Changing a minibinder against a MurNAc-LAA domain-containing protein

The target is a MurNAc-LAA domain-containing protein from Tumebacillus avium.

Target sequence: MRAVPLVVIDPGHGGRDPGAVANGFQEKNLVLQTSLLLRDALQRCGFRVIMTRTTDTLPDPNGTIGQDLAYRARLANDAKADLFISWHTDAASTAAVNGVAIWIHPSTREGRTQQWASRIVNAIAAATGQNNRGVYYGDFQVLRDTAMDAVLVESGFITNAAEASRMATRDYQIAAAEGAARGYALFLTCHITHRPARPRSRGRLRRQRRPHRRIRRPVRKSCRPGRKSRSAK

Starting binder: MPLSPEDLARFDAAFERYVDLKQRFAERGEAVSSDDPEAREIVRAIAAILPDELRDFLQGRYDQGDPYRLHDSVRGYRRRAR

Computed backbone of the complex, before any changes:
Amino acid sequence: MRAVPLVVIDPGHGGRDPGAVANGFQEKNLVLQTSLLLRDALQRCGFRVIMTRTTDTLPDPNGTIGQDLAYRARLANDAKADLFISWHTDAASTAAVNGVAIWIHPSTREGRTQQWASRIVNAIAAATGQNNRGVYYGDFQVLRDTAMDAVLVESGFITNAAEASRMATRDYQIAAAEGAARGYALFLTCHITHRPARPRSRGRLRRQRRPHRRIRRPVRKSCRPGRKSRSAK
Amino acid sequence: MPLSPEDLARFDAAFERYVDLKQRFAERGEAVSSDDPEAREIVRAIAAILPDELRDFLQGRYDQGDPYRLHDSVRGYRRRAR
């Protein structure tokens, strides 16, 4: 009998660190709101969850930012989590840039973490309809210092006005959170997955109830390692 | 070669100044502009501390710099150089 998996959710930034700020939004707020819904979705699948913060604060509010990042990783390591998920929004100098991506540490390329990242980003993109940017590699401190499978979700670009407005809606936050949870639970048996969809045609049969994203097999270009954002100009 | 402890401390102090600046603007509902004189001063102070390969990253794809992306690279650079 397998132990119940433990997931650590890390809503980026918080407190005095707003994260990216654009289009009237602050990253720290968007990521907290979505992360709380991700906790709920994972718990419905029977996972245990610890969050690095559940309010508008830095997890280690008295330290430097570097000490705070170290604390986030240490919390997951001490808890012996099976998965570490850091949740963020991205920013770009070009306002039109959009889409969801997952970053993993370069040392975990071509392994189990890559497989997790691909499944999760594909499930988020399918649930939200966002441009699927795929999996990228970055030497982020929380990815470097965690001892388990670790992913950093860039849920969308706060600098893209349309995407930022979407990320602030509850409908998007639910879709992104449920997509991420399904992407992880799909690899593991979800013992409470018997509640995956709420029947909407009770009493009346409706053939087209919800626009389901039946894009289970989109043409994926996002799993190319070494996709650099660097452009010579 | 890792950054010296003194240079890491100077980087951390400059980075904390940038976070404080962002917080002040964010409390007013504003983003920090790349043209902001204080932001430009902080980015220049950071660039003066960085090794050439990290400085090129700051200047290459992101003209105004992105101190958030550099923070992890500066800490990890120390380990990579070993």
């Amino acid at each position: 009998m397998r132990a119940v998996p433990l997931v650590v959710i890390d809503p980026g930034h918080g407190g005095r660190d707003p994260g990216a700020v654009a289009n009237g939004f602050q990253e720290k707020n968007l990521v907290l709101q979505t992360s709380l819904l991700l906790r709920d979705a994972l718990q419905r699948c029977g996972f245990r969850v610890i969050m690095t913060r559940t309010t508008d604060t830095l997890p280690d509010p008295n330290g430097t930012i570097g000490q705070d990042l170290a604390y986030r990783a240490r919390l997951a390591n001490d808890a012996k989590a099976d998965l570490f998920i850091s949740w963020h929004t991205d920013a770009a100098s070009t306002a039109a840039v959009n889409g969801v991506a997952i970053w993993i540490h370069p040392s975990t390329r071509e392994g189990r973490t890559q497989q997790w990242a691909s499944r999760i980003v594909n499930a988020i993109a399918a649930a939200t309809g966002q441009n699927n940017r795929g999996v990228y590699y970055g030497d982020f401190q929380v990815l470097r210092d965690t001892a388990m499978d670790a992913v950093l979700v860039e849920s969308g670009f706060i600098t893209n006005a349309a995407e930022a407005s979407r990320m602030a809606t509850r409908d998007y936050q639910i879709a992104a959170a449920e997509g991420a949870a399904r992407g992880y639970a799909l690899f593991l048996t979800c013992h409470i997955t018997h509640r995956p969809a709420r029947p909407r045609s009770r009493g009346r049969l409706r053939r087209q109830r919800r626009p389901h994203r039946r894009i289970r097999r989109p043409v994926r270009k996002s799993c190319r390692p070494g996709r650099k954002s660097r452009s010579a100009k | 070669m890792p950054l010296s402890p003194e240079d890491l401390a100077r980087f951390d102090a400059a980075f904390e100044r940038y976070v404080d600046l962002k917080q002040r603007f964010a409390e007013r509902g504003e983003a920090v502009s790349s043209d902001d004189p204080e932001a430009r001063e902080i980015v220049r102070a950071i660039a003066a501390i960085l090794p050439d390969e990290l400085r090129d990253f700051l200047q290459g794809r992101y003209d105004q710099g992105d101190p958030y992306r550099l923070h992890d690279s500066v800490r990890g650079y120390r380990r990579r150089a070993r």

All structures and outcomes here are computed predictions, and experiments might show something different.

Does the binder lose affinity with E30R, D63S, P67V and S73H? In the starting design, the first template, E30 grazes target V21, and the other three make no lasting contact.

Prediction: No, it gains affinity, and this mutant becomes the template. The pose shifts, and in a binder loop S63 hydrogen-bonds to the backbone of target A91 and rests against A92. R30 and H73 only brush the target, and V67 stays unengaged. Small, neutral serine may approach that backbone more easily than aspartate, though any of the four changes could contribute.

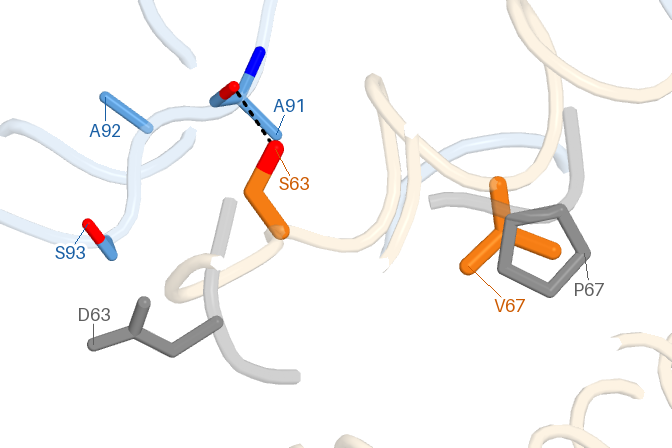
D63S and P67V near target A91, A92 and S93, with old side chains gray, new ones orange and target residues blue. These views use one predicted model apiece and draw its polar contacts as dashes; the text counts only contacts that most of the models share.

Would you expect V19I and Y68F to help the binder engage? V19 lies against target D17 and I65, while Y68 contacts target H13, D17 and G19 and hydrogen-bonds to D17.

Prediction: No, they should hinder engagement, so the template stays. In a shifted pose, I19 loses target I65, and F68 loses target G19 and the bond to D17. The missing tyrosine hydroxyl is a plausible cause, but its effect cannot be separated from that of V19I.

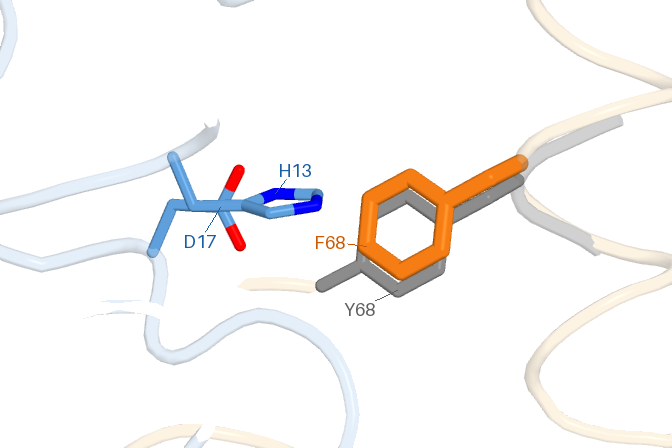
Y68F beside target H13 and D17, with the old binder laid onto the new pose.

How would binding shift if the binder took on R75Q? R75, in helix 4, touches target G66 and hydrogen-bonds to target Q141.

Prediction: It would probably strengthen, and the change is kept. Q75 rests against both residues without the hydrogen bond, so contacts alone do not explain the gain. Removing a positive charge near target R144 may help.

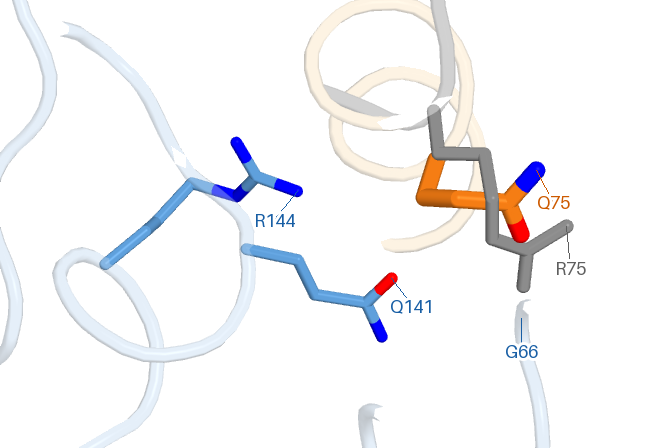
R75Q with target G66, Q141 and R144.

Do K22V, L54Y, Y68I and D72I hurt or help? K22 and D72 hydrogen-bond to the target backbone at G19 and at Q141 and R144, respectively. Y68 bonds to target D17, and L54, in helix 3, has no stable contact.

Prediction: They hurt badly and are dropped. The mutant cannot be placed reliably on the target, leaving its contacts unknown. Replacing three hydrogen-bonding side chains with hydrocarbon probably removes important anchors.

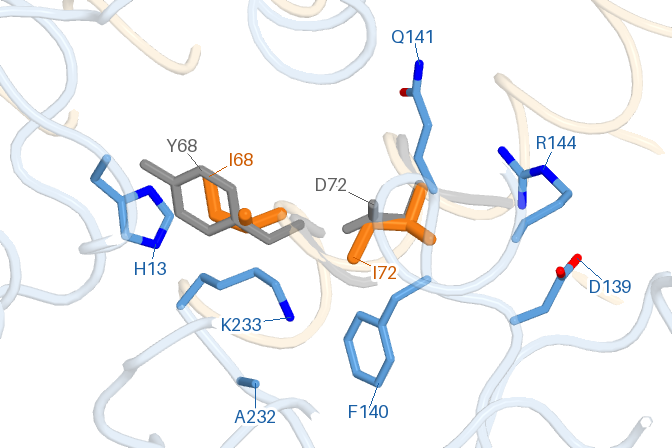
D72I and Y68I laid onto the template's pose, near target H13, F140, Q141 and R144.

Gain, loss or no change from G65S and R79P? G65, early in helix 4, skims target A91 and K233, while loop residue R79 forms a salt bridge with target D145.

Prediction: Gain, and both changes enter the template. S65 hydrogen-bonds to target D90 and the backbone of A91, while P79 has no lasting contact. The new hydroxyl may more than repay the lost salt bridge, although proline could also help by stiffening its loop.

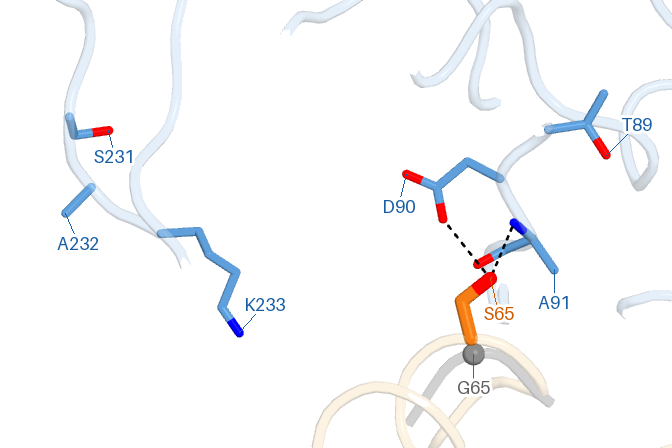
G65S beside target T89, D90 and A91.

Does the F15T mutant lose affinity? F15, in helix 1, sits against target I65.

Prediction: Yes, a great deal is lost, and F15 stays. T15 still reaches target I65, but the pose shifts. Despite some new contacts elsewhere, binder A26 leaves target Q26 and binder S63 leaves target A91. The broad nonpolar ring probably seats the helix in a way that small, polar threonine cannot.

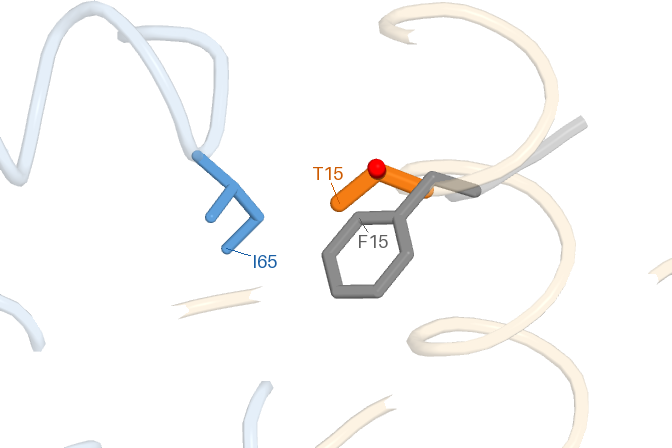
F15T next to target I65.

Would you expect Q23F and A26N to help engagement? Both sit in helix 1, Q23 against target R16 and A26 against target P18, V21 and Q26.

Prediction: No, they should hinder it severely, and neither is kept. F23 spreads over target R16, D17 and P18, but N26 loses target Q26, and binder K22 comes off target P18. The larger side chains may crowd this target loop.

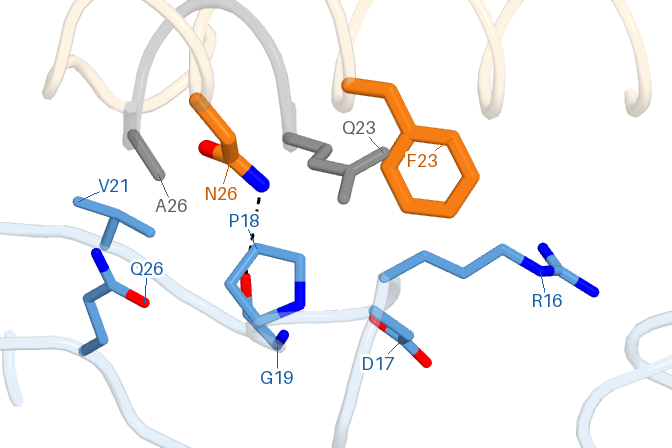
A26N and Q23F along target R16, D17, P18, V21 and Q26.

How would binding shift with Q23A and Q75P? Q23 leans on target R16, and Q75 on target G66 and Q141.

Prediction: It would likely weaken sharply, so the template stands. A23 only grazes the target, P75 disengages and the pose moves. Binder Q64 and S65 lose their hydrogen bonds to target V21 and D90. Proline lacks the backbone NH that a helix relies on and may distort helix 4, though trimming Q23 could add to the cost.

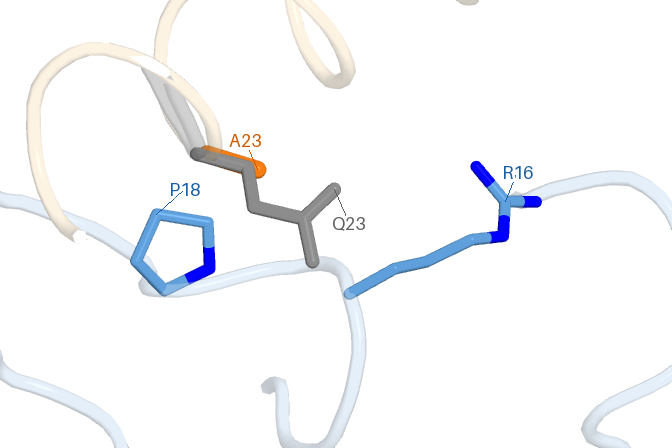
Q23A near target R16 and P18.

Does R30K hurt or help? R30, in a binder loop, makes only glancing contact with target V21.

Prediction: Neither, and the template keeps R30. K30 touches target V21 just as lightly, while binder S63 loses some contact with target A91. Exchanging positive side chains at the rim of the interface probably matters little.

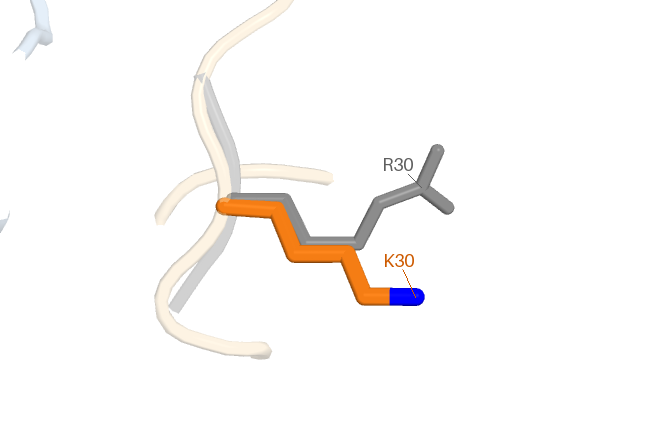
R30K, with no target residue close enough to be drawn.

Gain, loss or no change from S65G and H71F? S65 hydrogen-bonds to target D90 and A91, and H71, in helix 4, meets target I65.

Prediction: A large loss, and the mutant is set aside. F71 reaches target I65, G66 and L69, but G65 loses the serine's bonds, and binder R69 parts from target W103. Wider nonpolar contact apparently fails to replace those interactions, and the larger ring might itself disturb the fit.

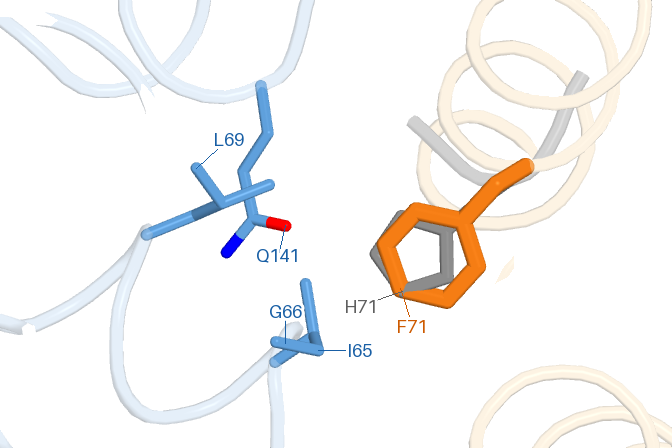
H71F among target I65, G66, L69 and Q141.

Does the mutant carrying F15N and A31G lose affinity? F15 rests on target I65, and loop residue A31 on target V21.

Prediction: Yes, affinity falls steeply, and the template is unchanged. The binder takes a different pose, with N15 scarcely reaching target I65 and G31 forming a backbone hydrogen bond with target V21. Given the F15T result, losing the ring is the likelier cause, though glycine may also loosen the loop.

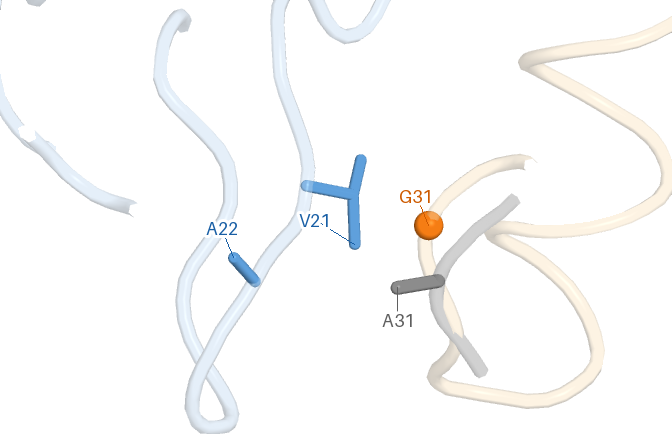
A31G beside target V21 and A22.

Would you expect D72F to help the binder engage? D72, in helix 4, lies against target F140 and Q141, hydrogen-bonds to the Q141 backbone, and bonds to target R144 through its own backbone.

Prediction: No, it should hinder engagement greatly, so D72 remains. F72 contacts target L69 and F140 but makes none of those bonds, and binder H73 loses its bond to target D139. Despite its nonpolar neighbours, this spot seems to favor a compact hydrogen-bond acceptor.

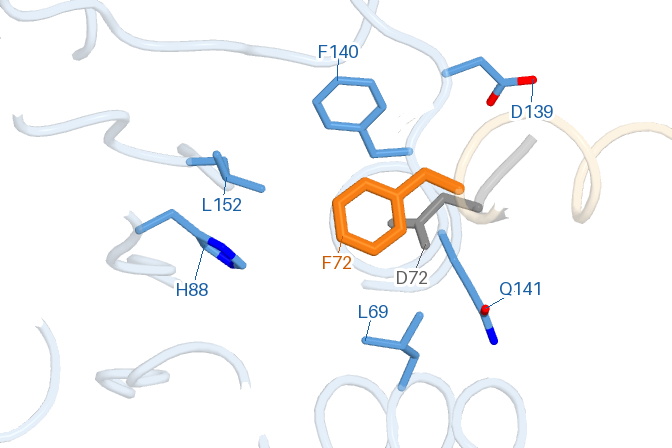
D72F among target L69, D139, F140 and Q141.

How would binding shift with E16M, A26L, R69K and D72Q? E16 forms a salt bridge with target R16, touches T64 and bonds to the I65 backbone. R69 forms salt bridges with target D90 and E154 and contacts W103 and F140. A26 meets target P18, V21 and Q26, and D72 meets target F140, Q141 and R144.

Prediction: It would likely weaken greatly, and all four are discarded. L26 and K69 keep their partners and Q72 adds some, but M16 loses the salt bridge and hydrogen bond. That loss may matter most, though removing two negative charges near target arginines, or enlarging A26, could also be costly.

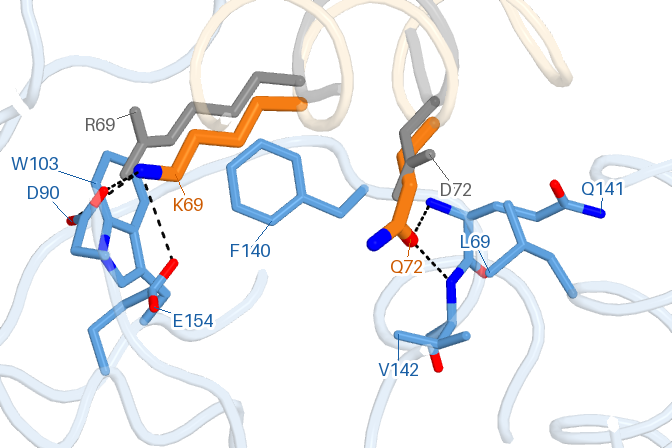
D72Q and R69K with target D90, W103, F140, Q141 and E154.

Do F15Y and G76S hurt or help? F15 contacts target I65, and G76, in helix 4, brushes target R144.

Prediction: They hurt and are not carried forward. Y15 keeps target I65 and S76 settles against target R144, but binder S63 and Y68 lose packing with target A91 and D17, respectively. Either added hydroxyl might nudge the fit; the contacts do not say which.

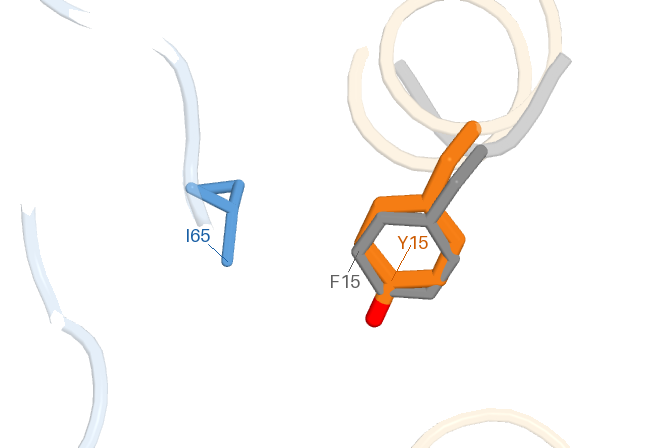
F15Y next to target I65.

Gain, loss or no change from Q23D, S65A, D72N and Q75R? Q23 touches target R16, S65 bonds to target D90 and A91, D72 bonds to target Q141 and R144, and Q75 meets target G66 and Q141.

Prediction: A large loss, so the template holds. No dependable pose emerges to explain it. Plausible contributors are the missing serine hydroxyl, the lost charge at binder position 72 and the reversal of the favorable R75Q change.

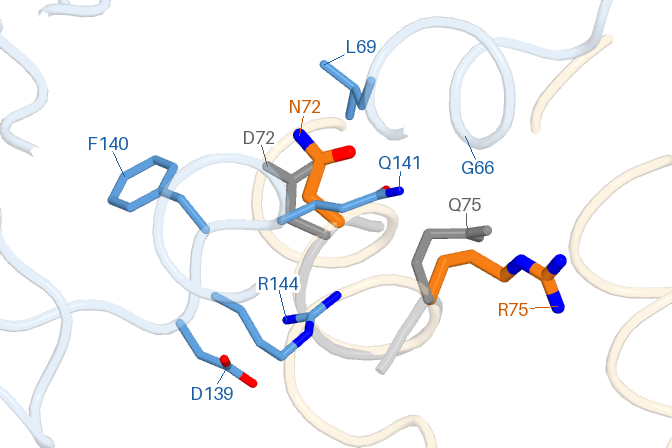
D72N and Q75R laid onto the template's pose, near target G66, F140, Q141 and R144.

The best design is the fifth mutant, which carries E30R, D63S, G65S, P67V, S73H, R75Q and R79P. It is predicted to bind far better than the start, with a confidently modelled interface.

Final binder: MPLSPEDLARFDAAFERYVDLKQRFAERGRAVSSDDPEAREIVRAIAAILPDELRDFLQGRYSQSDVYRLHDHVQGYRPRAR

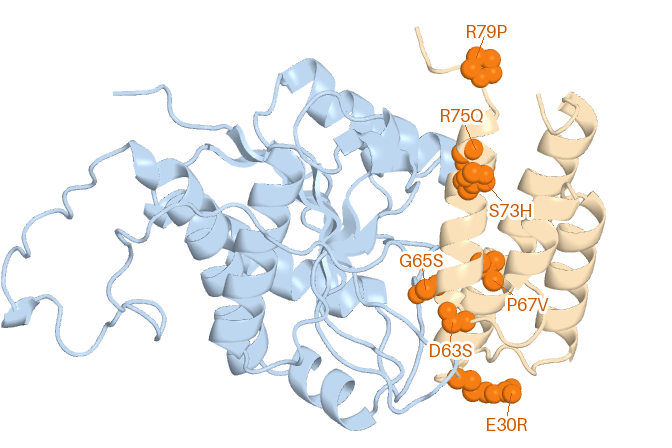
The final complex, with the target pale blue, the binder pale orange and side chains that differ from the start as orange spheres.

The predictions favor a binder that holds this target mainly through helices 1 and 4. In helix 1, they favor phenylalanine at 15 against target I65, an acid at 16 facing target R16, lysine at 22 reaching the target backbone, glutamine at 23 and a small residue at 26. In and just before helix 4, they favor serines at 63 and 65 for the target's D90 to A92 loop, tyrosine at 68 for target D17, a positive side chain at 69 for target D90 and E154, aspartate at 72 for the target's Q141 backbone, and glutamine over arginine at 75. Single changes support the choices at 15, 72 and 75, while the rest are inferred from contacts and grouped changes. Binder position 30 accepts arginine or lysine.

The predictions argue against shrinking binder F15, trading hydrogen-bonding side chains for nonpolar bulk even when it touches more of the target, and, less certainly, crowding binder positions 23 and 26 or putting proline at 75.